Engineer: A glutamine sits among the alanines of a helix in our target, a phage tail protein from Hyphomicrobiales, and a nanobody is designed against that surface.

The target sequence is: MPWAAANCVSTSPIAGGVEITDDEYRAAIEGIANGKVVSIEGGVFALIDPPMPEHEAPQEPEPAPPTLEDYRAAIRAHVDATAQARLYDNAVSCASYLNSTNPVWAAEAQAFVAWRDAVWAYVFAELDKVQSGQREQPTVEQFVAELAAAVPMEWPP

The starting nanobody is: QVQLQESGGGLVQAGGSLRLSCAASGTDFSILLAGWYRQAPGKERELVASILSGGGTIYADSVKGRFTISRDNAKNTVYLQMNSLKPEDTAVYYCAVLVYERSGRPRTKWYWGQGTQVTVSS

This is the structural model for those sequences.
Amino acid sequence: MPWAAANCVSTSPIAGGVEITDDEYRAAIEGIANGKVVSIEGGVFALIDPPMPEHEAPQEPEPAPPTLEDYRAAIRAHVDATAQARLYDNAVSCASYLNSTNPVWAAEAQAFVAWRDAVWAYVFAELDKVQSGQREQPTVEQFVAELAAAVPMEWPP
Amino acid sequence: QVQLQESGGGLVQAGGSLRLSCAASGTDFSILLAGWYRQAPGKERELVASILSGGGTIYADSVKGRFTISRDNAKNTVYLQMNSLKPEDTAVYYCAVLVYERSGRPRTKWYWGQGTQVTVSS
Repeated sequence: MPWAAANCVSTSPIAGGVEITDDEYRAAIEGIANGKVVSIEGGVFALIDPPMPEHEAPQEPEPAPPTLEDYRAAIRAHVDATAQARLYDNAVSCASYLNSTNPVWAAEAQAFVAWRDAVWAYVFAELDKVQSGQREQPTVEQFVAELAAAVPMEWPP
Repeated sequence: QVQLQESGGGLVQAGGSLRLSCAASGTDFSILLAGWYRQAPGKERELVASILSGGGTIYADSVKGRFTISRDNAKNTVYLQMNSLKPEDTAVYYCAVLVYERSGRPRTKWYWGQGTQVTVSS
């Protein structure tokens, strides 16, 4: 025989609780899953809506909106990862080969610098659109994906 | 879309000069990087010279002091002045430009010319 008490039900006896039927127990399990609360006021089992708190229950803080620095850091990480995919240590390292005596590395550095500057030109143009209300602000992840598709790195042959 | 028109190739005697031109046409674009590649029969394509929009240049060691790359941004045209030509300079020369198109996707793309023959006789 299952039992009910304030805010709970059990298949075992509960101190200060009341016995309930198997049907009432199953209803309680389903009701709790749907946001109801068990009551035993006056020794009577019921499923009721949660009482309205006198103050709102503590809520998890809403996540802070991304800052300009969050976008800048993610874009920098994308630029670095692009260099690393070509086996350079990072973007600064790749760009340092502009005057390399190795002509392959110098050509790659030149293309990389041209691409990097196009990336930031795209970024500033899209920031202006967001700030002027011409587009909705994307998430950081959405923007980096858009950037990679719009301004792909094209290494020289 | 951007289209390239190359000109200026041909036959010349050793010690002579040629000037290659590569004119880009299209709407709402910028040339980020432009260059000339060449491929001789039986050899791999090699970079001859390239120029950034800001003016930075690279030259192959074999052409330094003889070839000059330049660009005219108003005409969207890239030039290769080739002086003191040698038989070893005989190749098909290809213009290659990395373009930023402000419309369309992707916005960065390499465009290649059809190639122009340069033949240097002894």

How do they meet?

Analyst: That glutamine is target Q110, contacted by the binder's CDR1 and CDR2 loops, while CDR3 runs along the target's tail from A150 to E154. Numbering is sequential along each chain, with no antibody scheme. The structures are predicted, and every effect on binding is a computed judgment of the interface, not a measurement.

Engineer: Call the best design so far the parent. Binder L33 rests against target Q110 and A111, and binder W110 lies on target E154, hydrogen bonding to its backbone. Where does L33H/W110Y land relative to the parent?

Analyst: Far below it in predicted binding. The mutant has no reliable placement, so its contacts are unknown. A polar histidine may suit the helix poorly, or tyrosine may not replace the larger indole.

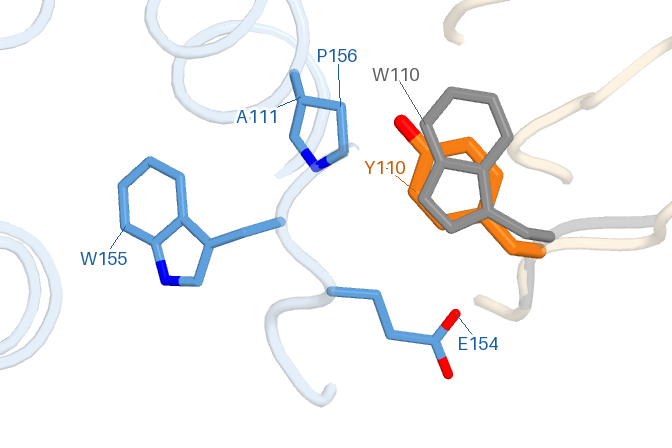
W110Y is shown near target E154 and P156, with the old side chain gray, the new one orange and target residues blue. Here and below, any dashes link polar atoms that lie close in one sampled model; the text goes by what most predictions agree on, which may be fewer bonds.

Engineer: Binder I58 touches target A106 and Q110. Binder T108 touches target V151 and hydrogen bonds to the P152 backbone. Is I58H/T108V likely to make the binder stickier?

Analyst: No, it is predicted to be much less sticky, with no dependable pose. Valine keeps threonine's shape but lacks the bonding hydroxyl, a plausible cost, though the histidine may also contribute.

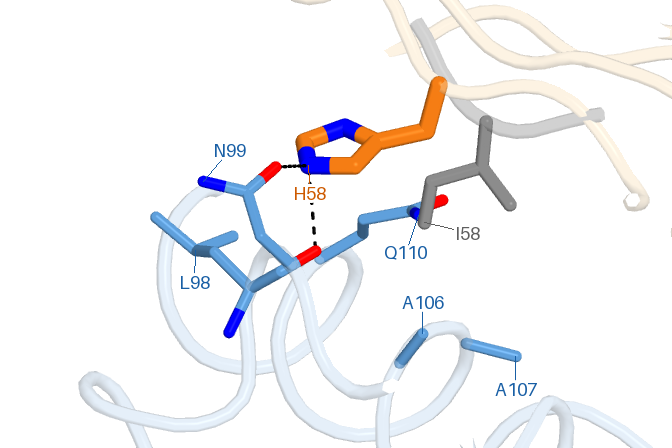
I58H is shown near target N99, A106 and Q110.

Engineer: Binder G56 hydrogen bonds through its backbone to target Q110. Binder R107 lies against target Y122 and A150, pairs backbones with A150, and sits near the like-charged K129. If we make G56N/R107I, do we lose affinity?

Analyst: No, we gain predicted affinity, and this becomes the parent. N56 keeps the backbone bond and adds hydrogen bonds to target N99 and Q110, which may explain the gain, though neither mutation is isolated. I107 retains the Y122 contact and backbone pairing. Elsewhere, binder Y100 reaches target A121, and binder R105 loses its bond to target Y122.

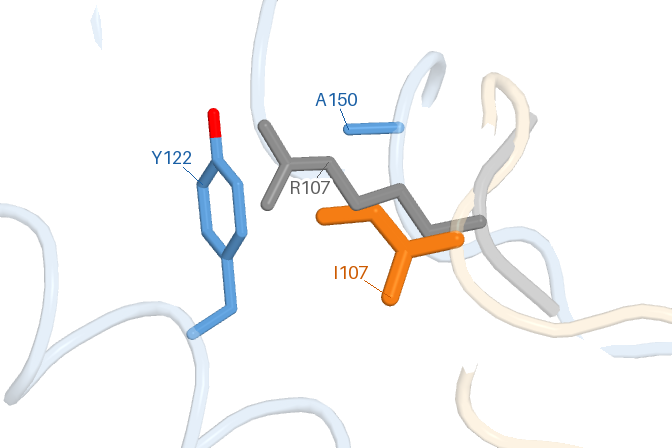
R107I is shown with target Y122 and A150.

Engineer: Binder N56 now has those bonds, and binder I58 touches target A106, A107 and Q110. Where does N56T/I58Q land?

Analyst: Far below the parent in the prediction, without a trustworthy pose. Threonine may not reproduce asparagine's bonds, and glutamine would put a polar amide against the target's alanines.

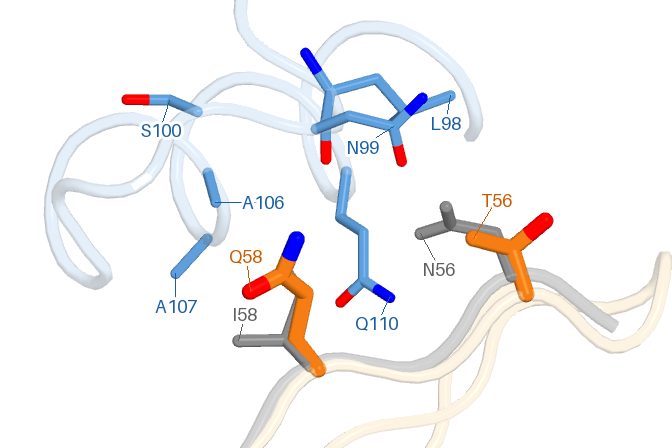
N56T/I58Q is laid onto the parent's pose, near target N99, A106 and Q110.

Engineer: Is N56G/T108I likely to be stickier? It changes the binder side chains that bond to target N99 and Q110 and to the P152 backbone.

Analyst: No, far weaker binding is expected, and no convincing complex emerges. Glycine is compatible with the starting interface, so suspicion falls more on isoleucine, which cannot make threonine's side-chain hydrogen bond.

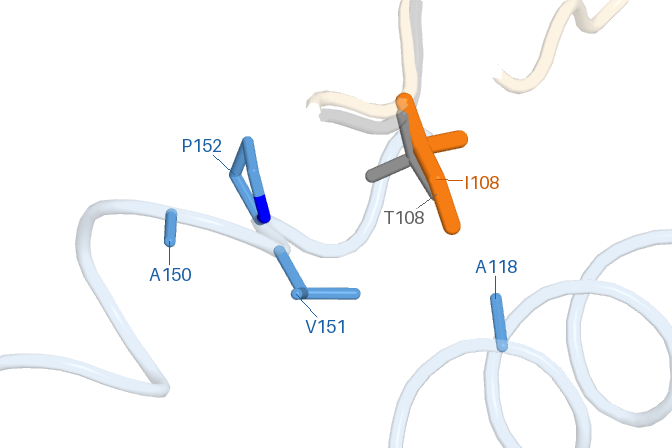
T108I is shown with target V151 and P152.

Engineer: Binder I58 still covers target A106, A107 and Q110, while binder L98 only grazes target A114. Does I58W/L98F cost affinity?

Analyst: No, predicted affinity rises, and both mutations carry forward. W58 spreads over target N99, P103, A106 and Q110 and hydrogen bonds to the S100 backbone. F98 settles against target A114 and W115. Binder L47 gains target A107, although binder Y37, L52 and N56 lose contacts with target P157, A114 and N99, respectively. The larger rings probably fill space the aliphatic residues leave open, but their shares cannot be separated.

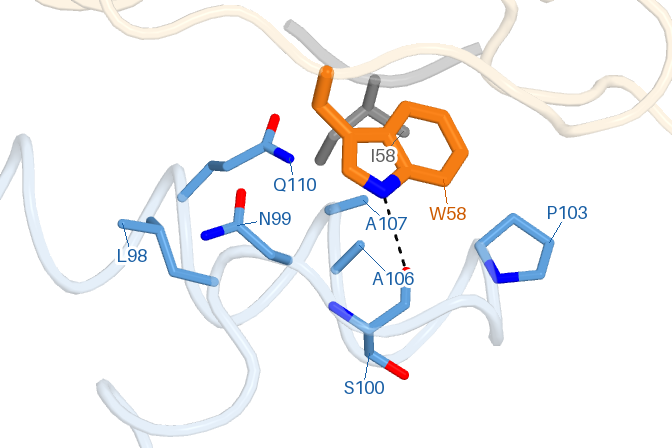
I58W is shown with target N99, S100, P103, A106 and Q110.

Engineer: Binder T108 holds target V151 and the P152 backbone, and binder K109 just brushes target E154. Where does T108I/K109H fall against the new parent?

Analyst: Far below it, as modelled. H109 lies against target E154 and hydrogen bonds to it, but I108 keeps only the V151 contact. Binder Y100, P106 and I107 also lose their packing on target A118, P152 and Y122, respectively. Threonine's bond may help seat the whole loop.

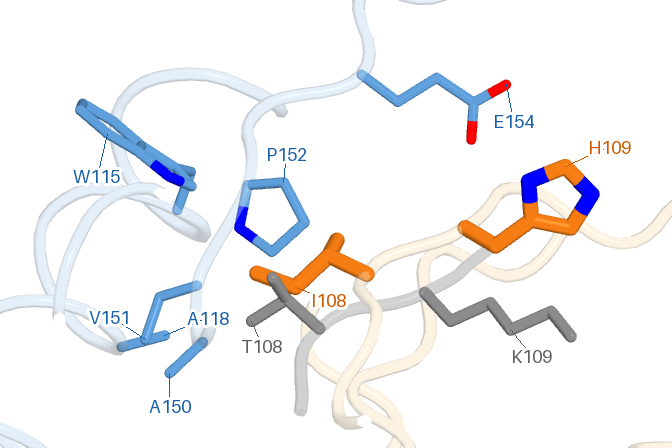
T108I/K109H is shown with target V151, P152 and E154.

Engineer: Binder P106 rests on target P152, and binder I107 meets target Y122 and the A150 backbone. Would P106L/I107L be stickier?

Analyst: No, predicted binding is about unchanged, so the parent stays. The leucines preserve those contacts, and L107 adds packing against target A150 and V151. These positions seem tolerant, perhaps partly because backbone pairing needs no particular side chain.

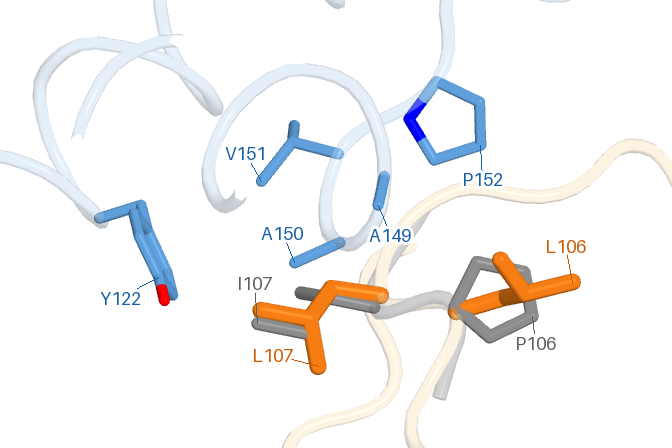
P106L/I107L is shown with target Y122, A150, V151 and P152.

Engineer: L33H/W110A replaces the binder's leucine on target Q110 and A111 and its tryptophan on target E154. Do we lose affinity?

Analyst: Yes, predicted affinity falls sharply, and the binder's position becomes uncertain. Alanine removes the indole and presumably its packing and hydrogen bond. L33H is shared with the earlier tyrosine mutant, however, and could account for both losses.

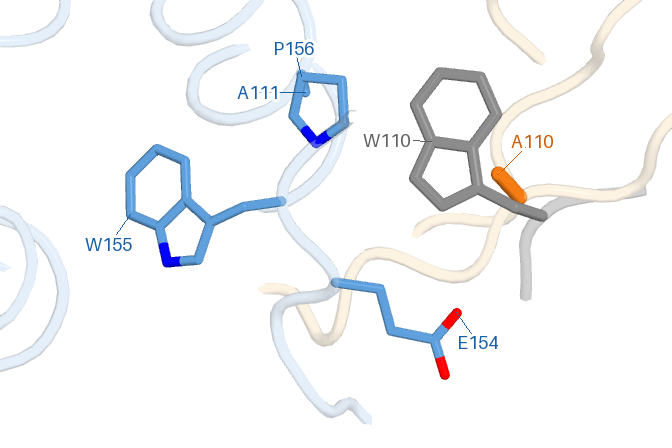
W110A is laid onto the parent's pose, near target E154 and P156.

Engineer: With binder P106 on target P152, and binder I107 on target Y122 and the A150 backbone, where does P106V/I107R land?

Analyst: Above the parent in predicted binding, so it takes over. V106 keeps target P152, and the restored arginine adds packing on target A150 to the existing contacts. Binder L52 regains target A114, and binder F98 reaches target E154. Replacing proline may let the loop settle better, though the arginine could contribute too.

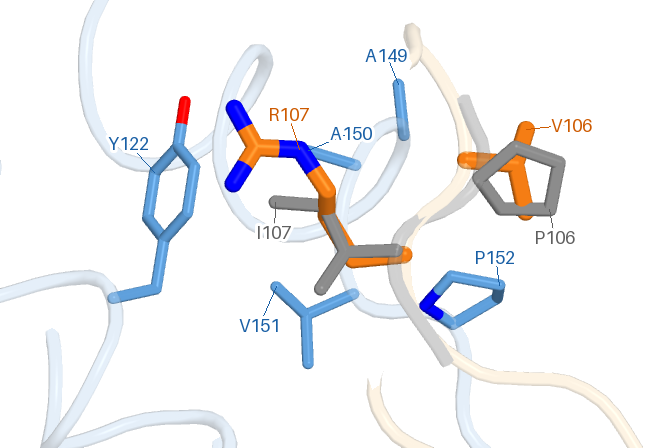
P106V/I107R is shown with target Y122, A150 and P152.

Engineer: Binder S50 hydrogen bonds to target Q110, and binder L52 sits on target A114. Is S50R/L52R likely to be stickier?

Analyst: No, it is predicted to be far less sticky, with no reliable arrangement of the partners. Long, charged side chains probably cannot fit where the binder lies so close to the helix.

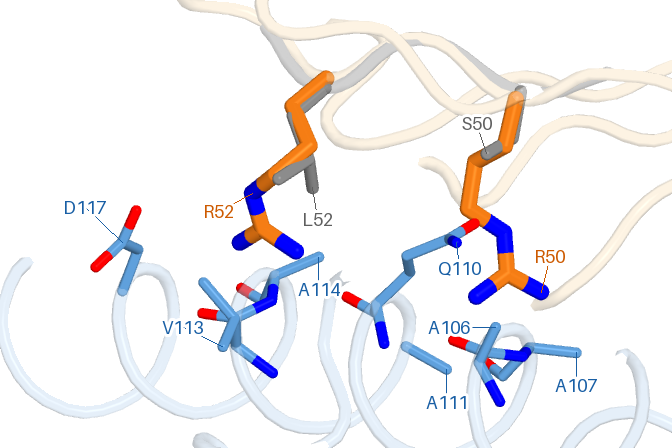
S50R/L52R is laid onto the parent's pose, near target Q110, A114 and D117.

Engineer: Binder T57 hardly reaches target N99, while binder T108 engages target V151 and the P152 backbone. If we make T57I/T108N, do we lose affinity?

Analyst: Yes, computed affinity falls. I57 remains peripheral, and N108 keeps both the packing and the hydrogen bond, so the local contacts do not explain it. The fit may shift: binder L32, L33 and L52 gain helix contacts, while binder F98, R107 and W110 lose some packing along the target's tail.

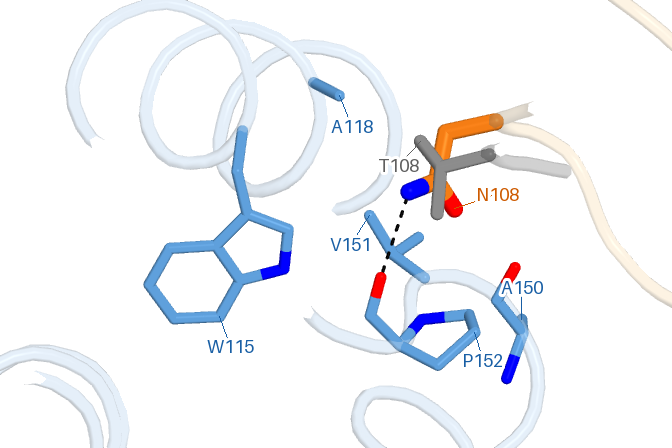
T108N is shown with target W115, V151 and P152.

Engineer: Binder Y100 covers target A118, and binder W110 now touches target P156 as well as E154. Where does Y100V/W110L land?

Analyst: Far below the parent, by prediction, with no credible pose. Both aromatic residues shrink, probably leaving gaps, and leucine cannot supply the indole's hydrogen bond.

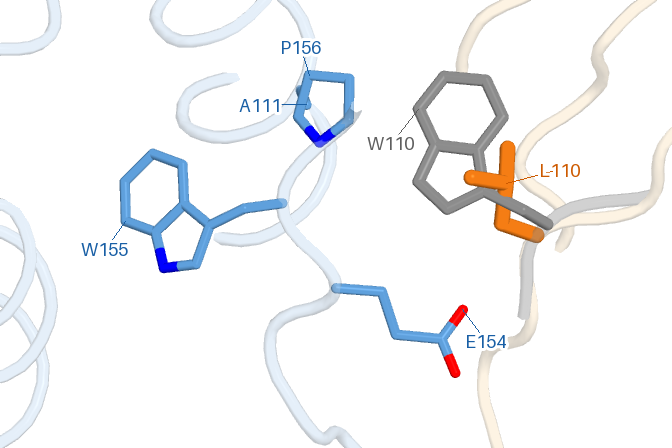
W110L is shown with target A111, E154 and P156.

Engineer: Binder W58 spans target N99, P103, A106 and Q110 and bonds to the S100 backbone. Binder T108 sits at target V151 and P152. Is W58Q/T108Y any stickier?

Analyst: No, modelled binding is much weaker, and the placement is unresolved. Glutamine gives up the broad ring, while tyrosine may be too large for threonine's spot. Either could be responsible.

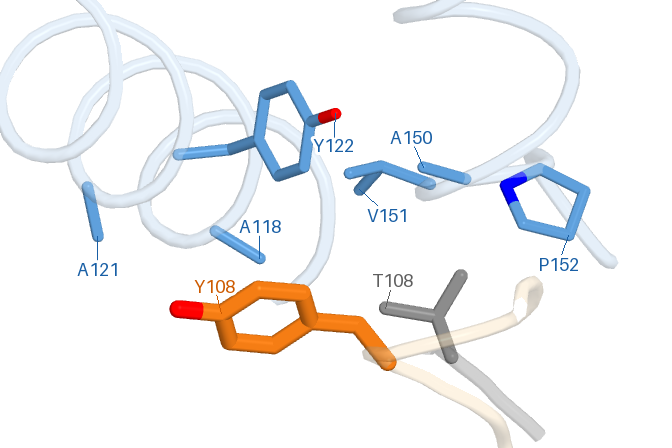
T108Y is shown with target A118, Y122, V151 and P152.

Engineer: Binder V106 touches target P152, and binder W110 lies on target E154 and P156, bonding to the E154 backbone. Does V106F/W110Y lose affinity?

Analyst: Yes, predicted affinity drops steeply. F106 still touches target P152, and Y110 meets target A111, E154 and P156, but now bonds to E154 through its own backbone. Binder L52 and F98 lose target A114 and E154, respectively. The missing indole bond may matter, as may the added bulk at binder 106.

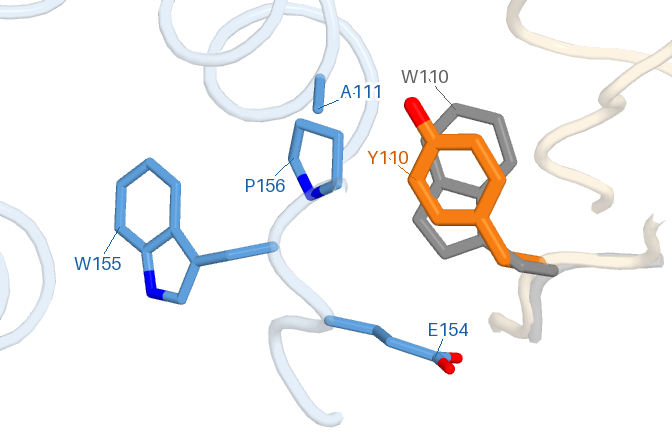
W110Y is shown with target A111, E154 and P156.

Engineer: Binder L33 contacts target Q110 and A111, and binder V106 contacts target P152. Where does L33Y/V106A stand?

Analyst: Far below the parent in computed binding. Y33 touches and hydrogen bonds to target Q110 but leaves A111, and A106 gives up target P152, only skimming A150. Binder W110 picks up target A111, while binder L52 and F98 again lose target A114 and E154. The new bond apparently cannot repay the lost nonpolar packing.

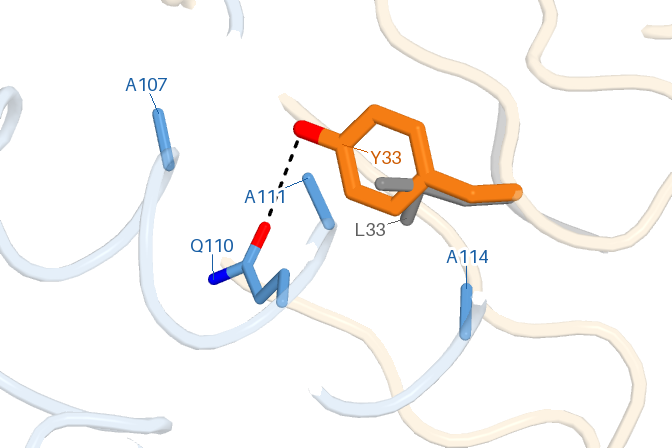
L33Y is shown with target Q110, A111 and A114.

Engineer: Is W58F/Y100L likely to be stickier? It changes the binder's tryptophan beside target N99, S100 and P103, and its tyrosine on target A118.

Analyst: No, it is expected to be much less sticky, and no pose can be trusted. Phenylalanine lacks the ring NH for bonding to target S100, and leucine may cover A118 poorly. Since isoleucine at binder 58 supports a pose in earlier parents, Y100L may well contribute.

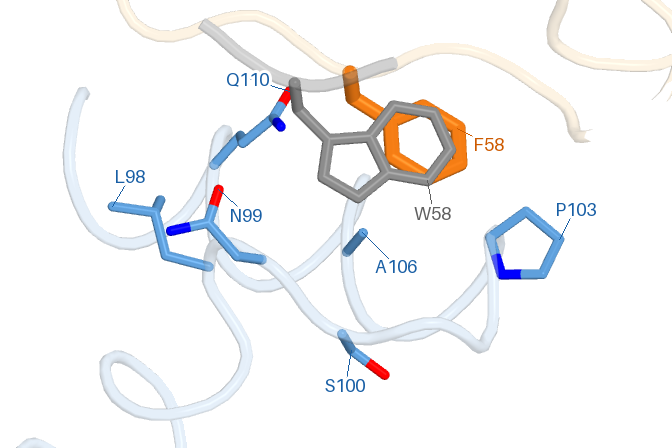
W58F is shown with target N99, S100, P103 and Q110.

Engineer: Binder L33 sits on target Q110 and A111, while binder R105 only skirts target A149 and A150. If we make L33A/R105Y, do we lose affinity?

Analyst: Yes, predicted affinity falls a long way, with no well-defined complex. Given how peripheral R105 is, a cavity left by trimming the leucine seems the likelier cause.

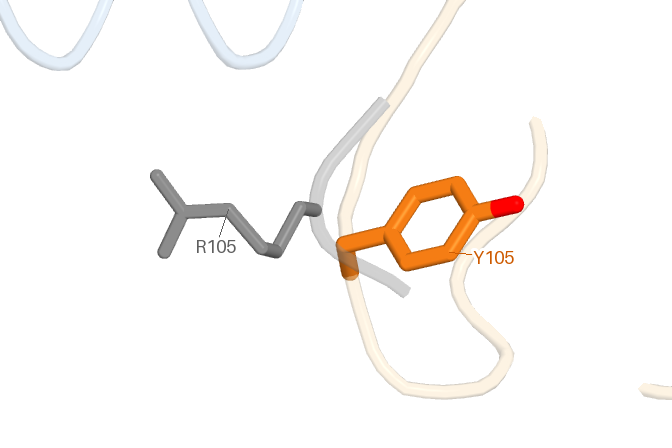
R105Y is shown with no target residue near enough to draw.

Engineer: Which design comes out best overall?

Analyst: The one carrying G56N/I58W/L98F/P106V, with binder R107 restored. It is predicted to bind far better than the start, with a confidently modelled interface.

Its sequence is: QVQLQESGGGLVQAGGSLRLSCAASGTDFSILLAGWYRQAPGKERELVASILSGGNTWYADSVKGRFTISRDNAKNTVYLQMNSLKPEDTAVYYCAVFVYERSGRVRTKWYWGQGTQVTVSS

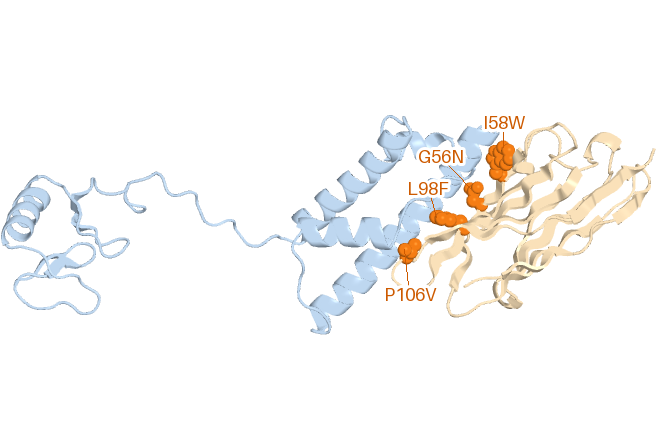
The whole final complex is shown with the target pale blue, the binder pale orange and side chains that differ from the start as orange spheres.

Engineer: What does this target want from a binder?

Analyst: The predictions favor close nonpolar cover of its alanine-rich helix, supported by hydrogen bonds to Q110 and the flanking backbone. On the binder, that means leucines at 33 and 52, a small polar S50, aromatic F98 and Y100, and W58 reaching the target's S100 backbone. Binder N56 arrives in an improved mutant but makes no clear contact in the final complex.

Along the target's tail, they favor binder T108, small with a hydroxyl for the P152 backbone, and binder W110, with an indole for the E154 backbone. Binder 106 and 107 allow more variety while they keep the contact with target P152 and backbone pairing with A150, and valine with arginine fares best.

They disfavor arginines at binder 50 and 52 together, smaller replacements for the interface aromatics, and every replacement tried for binder L33 or T108. Because the mutations come in pairs, each preference at a single position remains an inference.